A binder for the mannose/fructose/N-acetylgalactosamine transporter subunit IIB of the Fusobacterium phosphotransferase system faces a chemically mixed site. Helices, strands and loops place aromatic and aliphatic side chains among polar and charged ones, so the binder must cover nonpolar surface without leaving polar groups stranded away from water. The binder here is a nanobody, numbered sequentially along its chain. All structures and effects on binding are computed, not measured.

Target sequence: MIKFCRIDDKLLHGQIVMAWTRFVGAEHIVVVNDEAAQDQFKKMTLGLAKPAGVGLSVFTVEEAIKKLGAGTKKVIMVVTGNTNDALRLAERISEIKEINYGGIRQKENAQKYGDAVFLDEKDIENSKKILEKGVEINIQQLPTHPIVYLKNLL

Starting nanobody: QVQLQESGGGLVQPGGSLRLSCSASGSTSSIAGLGWYRQALGKQRELVANIDITGLTYYIDSVKGRFTISRDNAKNMVYLQMNSLKPEDTAVYFCNALPYNSRRPGRGIDYWGQGTQVTVSS

Co-folded model of the target and the binder:
């Protein structure tokens, strides 16, 4: 069961990932990033950032679609790094009903939508496509922070 | 079940200070965070500050630098130190407990205290 799906451009950020994992009761974290899935050093670094007692898998987007599309009884937290990959997942994995925008770093021509969420024109286009699939988008860095829904800001 | 009891509200002049306290009792192991909301007359209840079980804090911008949230995990207490109070801080202040999984369909709702009045009058 995919309990939580999040964008974080740092993929796993220690204190943040700990808080979310505990909050949702995740048994396993699936990091979805094509570059990280193919880099043994990056996989090792991600393994050091994960909470103790929680499983970790690092998949390409296509691997994630195949593996997660089959379903599971484990409580899973999915993390991807950008709005393009989030859209690719939302288009192919029907279990994903909501995506958390946790960390999307400031960049040229981006506008601020939350304390750690900056969206450029491409991010907005991807986000609109995600919303068109019936997938909600919330902006919330930590579980104790207020929830803001992106649809109300567009 | 979690029960929350606030204390420490009152009347204070602008620039003054108050310290709010909240005790949590009952099934407190299910709580992911403790915090304070406030509701001014005719307005919606808004978050002021909260703190999770690891001590990580959050504040709304209008109180940063003036208010400090803290907790005593052993006693299940949360405190709000309010300094440099302004008339716009006048509100009923509610203690809040955020249970794990509270933001999902079919999960429990937040727990709330009865509220304590804070009045800052010139």
């Amino acid at each position: 069961m995919i309990k939580f799906c999040r964008i974080d451009d740092k993929l796993l950020h220690g204190q943040i990932v700990m808080a979310w994992t505990r909050f949702v009761g995740a048994e396993h974290i699936v990091v979805v990033n094509d570059e990280a899935a193919q880099d043994q050093f990056k996989k090792m670094t991600l393994g050091l950032a994960k909470p103790a007692g929680v499983g970790l898998s690092v998949f390409t987007v296509e691997e994630a679609i195949k593996k997660l599309g089959a379903g599971t009884k484990k409580v899973i937290m999915v993390v991807t790094g950008n709005t393009n990959d989030a859209l690719r997942l939302a288009e192919r994995i029907s279990e994903i009903k909501e995506i958390n925008y946790g960390g999307i770093r400031q960049k040229e021509n981006a506008q601020k939508y939350g304390d750690a969420v900056f969206l450029d024109e491409k991010d907005i286009e991807n986000s609109k496509k995600i919303l068109e699939k019936g997938v909600e988008i919330n902006i919330q860095q930590l579980p104790t922070h207020p929830i803001v829904y992106l649809k109300n800001l567009l | 079940q979690v029960q929350l009891q606030e204390s420490g509200g009152g009347l204070v002049q602008p620039g003054g200070s108050l310290r709010l306290s909240c005790s949590a009792s009952g099934s407190t192991s299910s709580i992911a965070g403790l915090g304070w909301y406030r509701q001014a007359l005719g307005k919606q209840r808004e978050l002021v500050a909260n703190i999770d079980i690891t001590g990580l804090t959050y504040y709304i911008d209008s109180v940063k630098g003036r208010f400090t949230i803290s907790r005593d995990n052993a006693k299940n207490m949360v405190y709000l130190q309010m300094n440099s109070l302004k008339p716009e801080d006048t509100a009923v202040y509610f203690c809040n407990a955020l249970p794990y999984n509270s933001r999902r369909p079919g999960r429990g709702i937040d727990y709330w205290g009865q509220g304590t009045q804070v009045t800052v009058s010139s």

Each trial makes substitutions in the template, the best design so far. Initially, the nanobody's Ala32, Leu98, Tyr100 and Arg103 contact target Phe23, while its Leu47, Asn50 and Tyr58 meet the target loop from Thr144 to Pro146.

## Trial 1: position 32

With Ala32→Val in CDR1, the nanobody is predicted to bind worse. Alanine rests against target Phe23, whereas the valine variant has no reliable pose. Branching close to the backbone may fit poorly here, and the template keeps alanine.

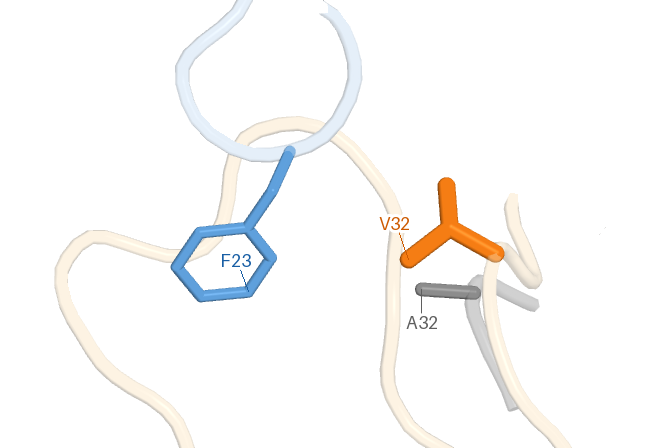
Ala32→Val beside target Phe23, with the old side chain gray, the new one orange and target residues blue. These views use one predicted model apiece and draw its polar contacts as dashes; a bond that most other predictions lack is treated as absent in the text.

## Trial 2: position 100

Tyr100→Pro in CDR3 probably makes a worse binder, according to the calculation. Tyrosine lies against target Arg22 and Phe23 and hydrogen-bonds to the arginine. Proline removes the aromatic ring and restricts the backbone, either of which could explain why this variant cannot be placed with confidence. Tyrosine stays.

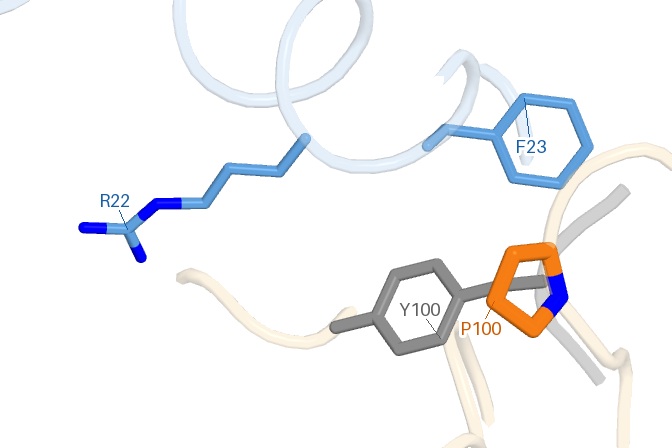
Tyr100→Pro with target Arg22 and Phe23.

## Trial 3: position 32

With Ala32→Phe, predicted binding rises sharply. Alanine contacts only target Phe23, but phenylalanine also reaches Ala19, Pro143 and Thr144. Its flat ring appears to fill the space between the target's helix and loop, which valine would be too short to span. This variant becomes the template.

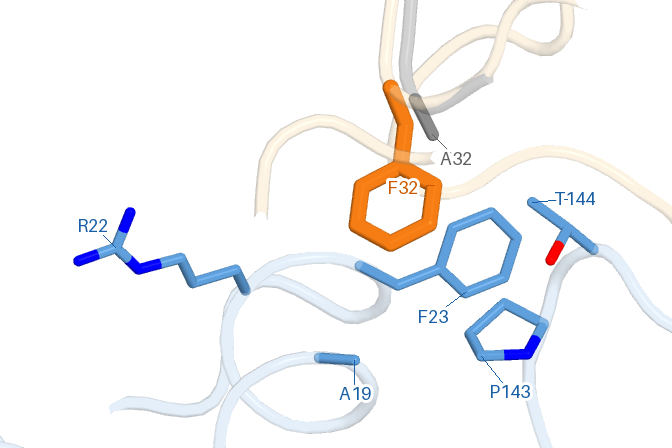
Ala32→Phe among target Ala19, Arg22, Phe23, Pro143 and Thr144.

## Trial 4: positions 50 and 100

After Asn50→Pro in CDR2 and Tyr100→Phe, the nanobody is expected to grip more tightly than the template. Proline gives up asparagine's hydrogen bonding to target Thr144 but still sits against it. Tyr100 already lacks its hydrogen bond in this template, and phenylalanine preserves its contacts with target Arg22 and Phe23.

Elsewhere, nanobody Leu47 gains contact with target His145, while nanobody Tyr58 leaves target Pro146 and hydrogen-bonds to target Asp115. A better seating against the loop may be responsible, though neither substitution can be credited alone. Both are carried forward.

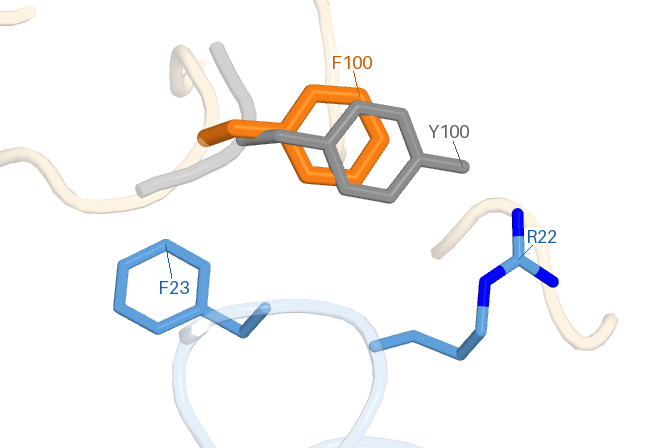
Tyr100→Phe with target Arg22 and Phe23.

## Trial 5: positions 32 and 50

After Phe32→Thr and Pro50→Leu, predicted affinity is much lower. The variant has no dependable pose, so its contacts cannot be read. Threonine removes the ring spanning the target's helix and loop, and leucine adds bulk where proline meets target Thr144. Either could contribute, and neither is kept.

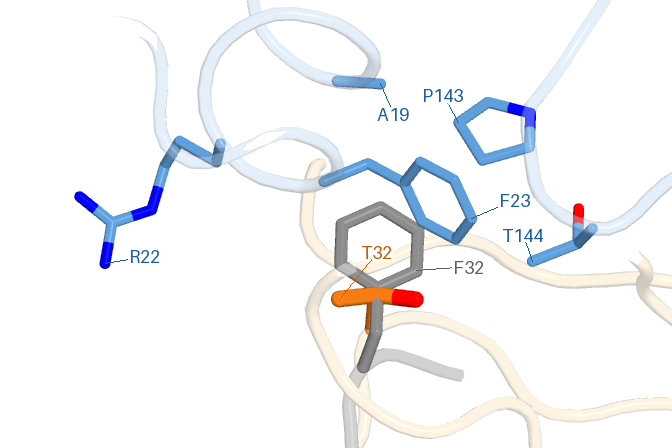
Phe32→Thr with target Ala19, Arg22, Phe23, Pro143 and Thr144.

## Trial 6: positions 98 and 99

For the Leu98→Ile, Pro99→Leu variant in CDR3, the modelled interface binds better. Isoleucine retains target Phe23 and Thr144 but loses Pro143, and residue 99 only grazes Phe23 before and after.

The gains lie farther along CDR3: nanobody Pro105 settles against target Lys3 and Val24, and nanobody Arg107 forms a salt bridge with target Glu98. Meanwhile, nanobody Phe100 leaves target Arg22, and nanobody Asn101 loses a backbone hydrogen bond to target Phe23. The pair seems to act by reshaping CDR3, and both substitutions enter the template.

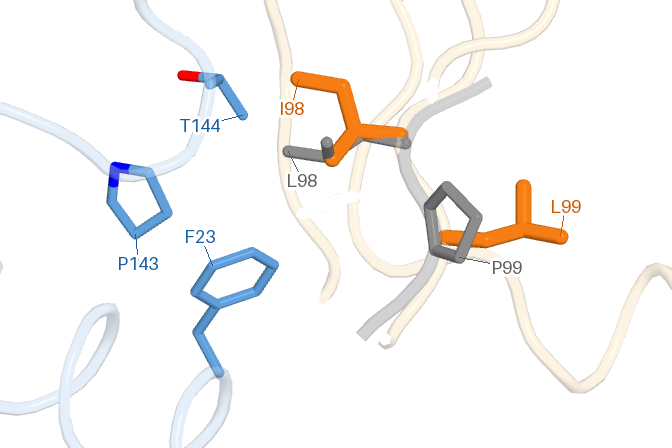
Leu98→Ile and Pro99→Leu near target Phe23, Pro143 and Thr144.

## Trial 7: position 32

Phe32→Thr alone is predicted to make a far worse binder. Phenylalanine contacts target Ala19, Arg22, Phe23, Pro143 and Thr144, while threonine again yields no trustworthy pose. This substitution may therefore suffice to explain trial 5. Like valine, threonine is short and branched, and its hydroxyl probably suits this largely nonpolar space poorly. Phenylalanine remains.

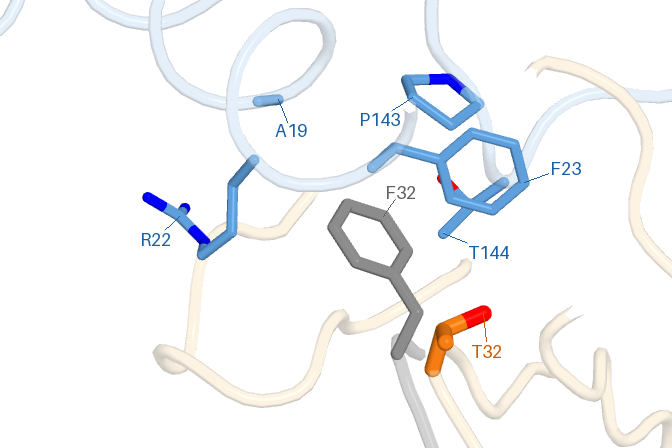
Phe32→Thr among target Ala19, Arg22, Phe23, Pro143 and Thr144.

## Trial 8: positions 50 and 52

With Pro50→Glu and Asp52→His in CDR2, computed binding falls steeply. Glutamate replaces proline's packing with hydrogen bonds to target Thr144 and His145. Histidine contacts target Leu142 and hydrogen-bonds to Thr144, where aspartate makes little contact. Nanobody Arg107 gains packing against target Tyr149, but nanobody Leu47 loses target Pro146. The new bonds may not repay the cost of taking these polar groups out of water. The template is unchanged.

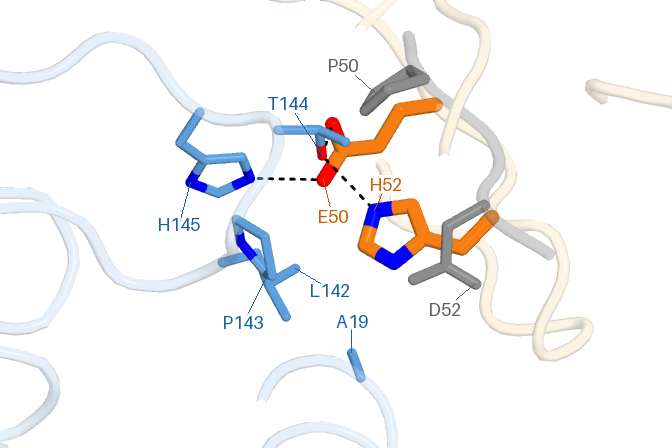
Asp52→His and Pro50→Glu near target Ala19, Leu142, Pro143, Thr144 and His145.

## Trial 9: positions 32 and 50

After Phe32→Ala and Pro50→Asn, both returns to starting residues, the predicted hold is much looser than the template's. Alanine retains only target Phe23. Asparagine recovers its hydrogen bonding to target Thr144, while nanobody Leu47 loses target His145. The restored bonds apparently cannot replace the lost packing, and the pair is discarded.

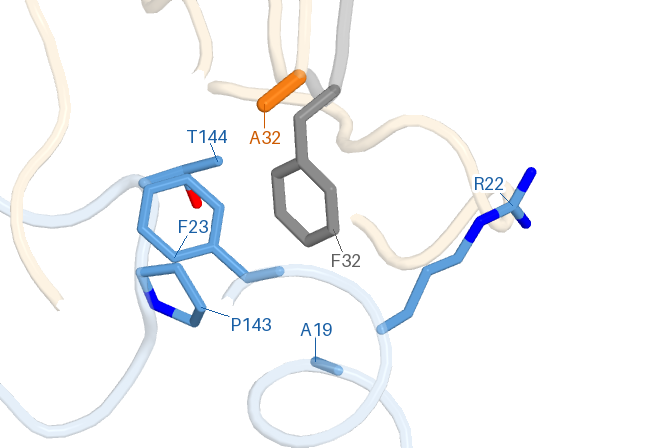
Phe32→Ala with target Ala19, Arg22, Phe23, Pro143 and Thr144.

## Trial 10: positions 98 and 106

After Ile98→Asn and Gly106→Asp in CDR3, expected affinity is about the same. Asparagine merely brushes target Phe23 and Thr144, against which isoleucine packs. Aspartate replaces a lightly contacting glycine and brings negative charge near target Glu98. Both look unfavorable, so the contacts do not explain the neutral result. The template stands.

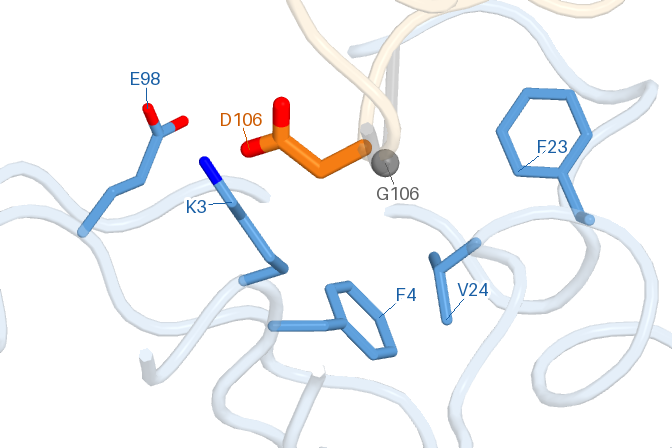
Gly106→Asp near target Lys3, Phe4, Phe23, Val24 and Glu98.

## Trial 11: positions 50 and 108

For the variant with Pro50→Thr and, in CDR3, Gly108→Pro, the interface is computed to bind worse. Threonine keeps contact with target Thr144 and adds a hydrogen bond, while Pro108 lies against target Phe23 and Ile147, which glycine scarcely reaches. However, nanobody Leu47 loses target Pro146, as in trial 8. Replacing Pro50 may unsettle this neighboring contact, or Pro108 may strain CDR3. Neither is adopted.

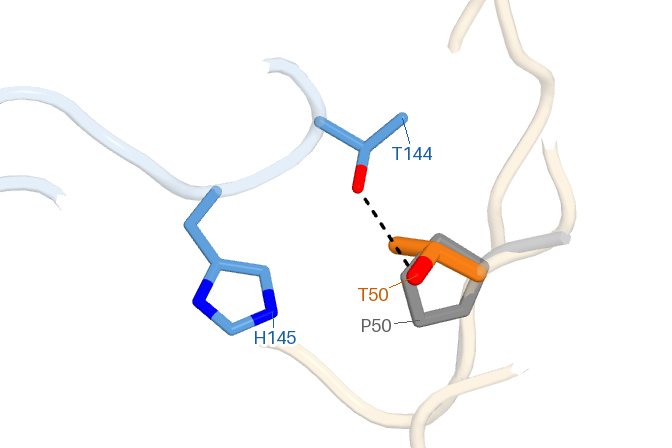
Pro50→Thr beside target Thr144 and His145.

## Trial 12: positions 100 and 107

Phe100→Pro with Arg107→Gly probably gives a weaker binder in the model. Proline still contacts target Phe23, but glycine forfeits arginine's salt bridge to target Glu98, packing on Ile147 and hydrogen bond to Tyr149. Nanobody Arg104 takes over bonding to Tyr149, while nanobody Pro105 loses target Val24. Losing Arg107 is a plausible cause, although Pro100 is also unfavorable in trial 2. The template keeps both residues.

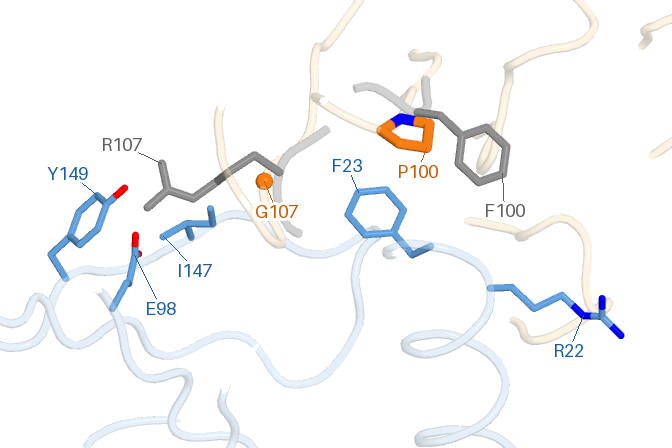
Arg107→Gly and Phe100→Pro with target Arg22, Phe23, Glu98, Ile147 and Tyr149.

## Trial 13: positions 56 and 105

With Leu56→Phe in CDR2 and Pro105→Ala, predicted binding drops greatly. Phenylalanine preserves leucine's contacts with target Gln15 and Leu142 and adds Ile16. Alanine loses proline's packing against target Lys3 and Val24, and may also leave CDR3 more flexible. The individual effects are unresolved, and the pair is rejected.

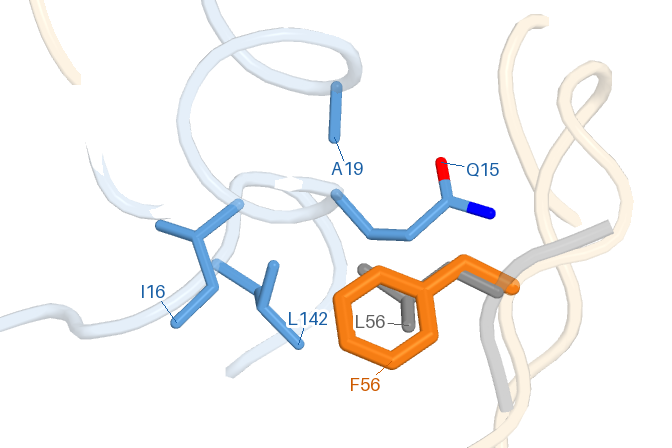
Leu56→Phe near target Gln15, Ile16, Ala19 and Leu142.

## Trial 14: positions 100 and 106

After Phe100→Gly and Gly106→Lys, the nanobody is modelled to hold far more loosely than the template, and its pose shifts. Glycine hardly reaches target Phe23, and lysine only skims target Tyr149. Nanobody Pro105 loses target Val24, and nanobody Arg107 loses its bonds to target Glu98 and Tyr149. Removing the ring or adding a long side chain may dislodge CDR3. Neither substitution is retained.

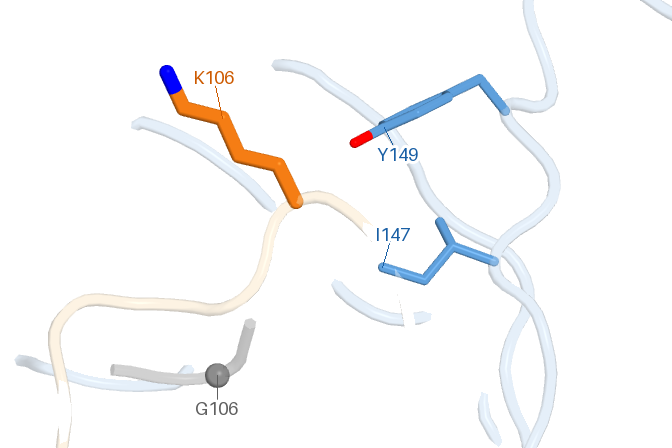
Gly106→Lys near target Ile147 and Tyr149, with the old binder superimposed on the new pose.

## Trial 15: positions 56 and 104

After Leu56→Phe and Arg104→Asn in CDR3, computed affinity is lower. Phenylalanine contacts target Gln15 and Leu142, just as leucine does. Asparagine makes no lasting contact, whereas arginine brushes target Glu98, and nanobody Arg107 loses target Ile147. Both variants containing Phe56 fall short, but neither isolates it. The template is unchanged.

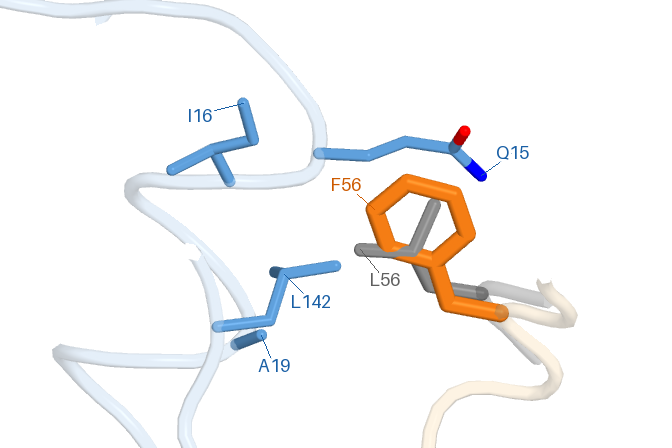
Leu56→Phe with target Gln15, Ile16, Ala19 and Leu142.

## What the predictions favor

The best design is the template from trial 6, carrying Ala32→Phe, Asn50→Pro, Leu98→Ile, Pro99→Leu and Tyr100→Phe. Its interface is modelled with confidence, and it is predicted to bind far better than the starting nanobody.

Final nanobody: QVQLQESGGGLVQPGGSLRLSCSASGSTSSIFGLGWYRQALGKQRELVAPIDITGLTYYIDSVKGRFTISRDNAKNMVYLQMNSLKPEDTAVYFCNAILFNSRRPGRGIDYWGQGTQVTVSS

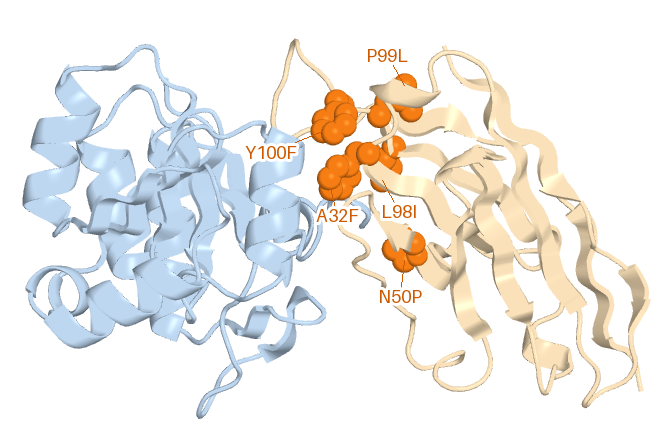
The final complex, with the target pale blue, the binder pale orange and side chains that differ from the start as orange spheres.

Above all, the predictions favor an aromatic ring at nanobody position 32, bridging target Ala19, Arg22 and Phe23 to Pro143 and Thr144. Less certainly, since the evidence comes from paired substitutions, they favor proline at 50 against target Thr144, leucine at 56 against Gln15 and Leu142, and phenylalanine at 100 against Phe23. Nanobody Ile98 also covers target Phe23, though that position appears more tolerant.

Around this core, the favored design sets nanobody Pro105 against target Lys3 and Val24, and pairs nanobody Arg107 with target Glu98 and Tyr149. Nanobody Leu47 and Tyr58 line the target loop at His145, with Tyr58 also bonding to target Asp115.

The predictions discourage small or β-branched residues at nanobody position 32, proline or glycine at 100, and substitutions that pull CDR3 away from target Val24 and Glu98. They also caution against replacing Pro50 to gain hydrogen bonds with target Thr144, since every variant that does so is predicted to bind worse.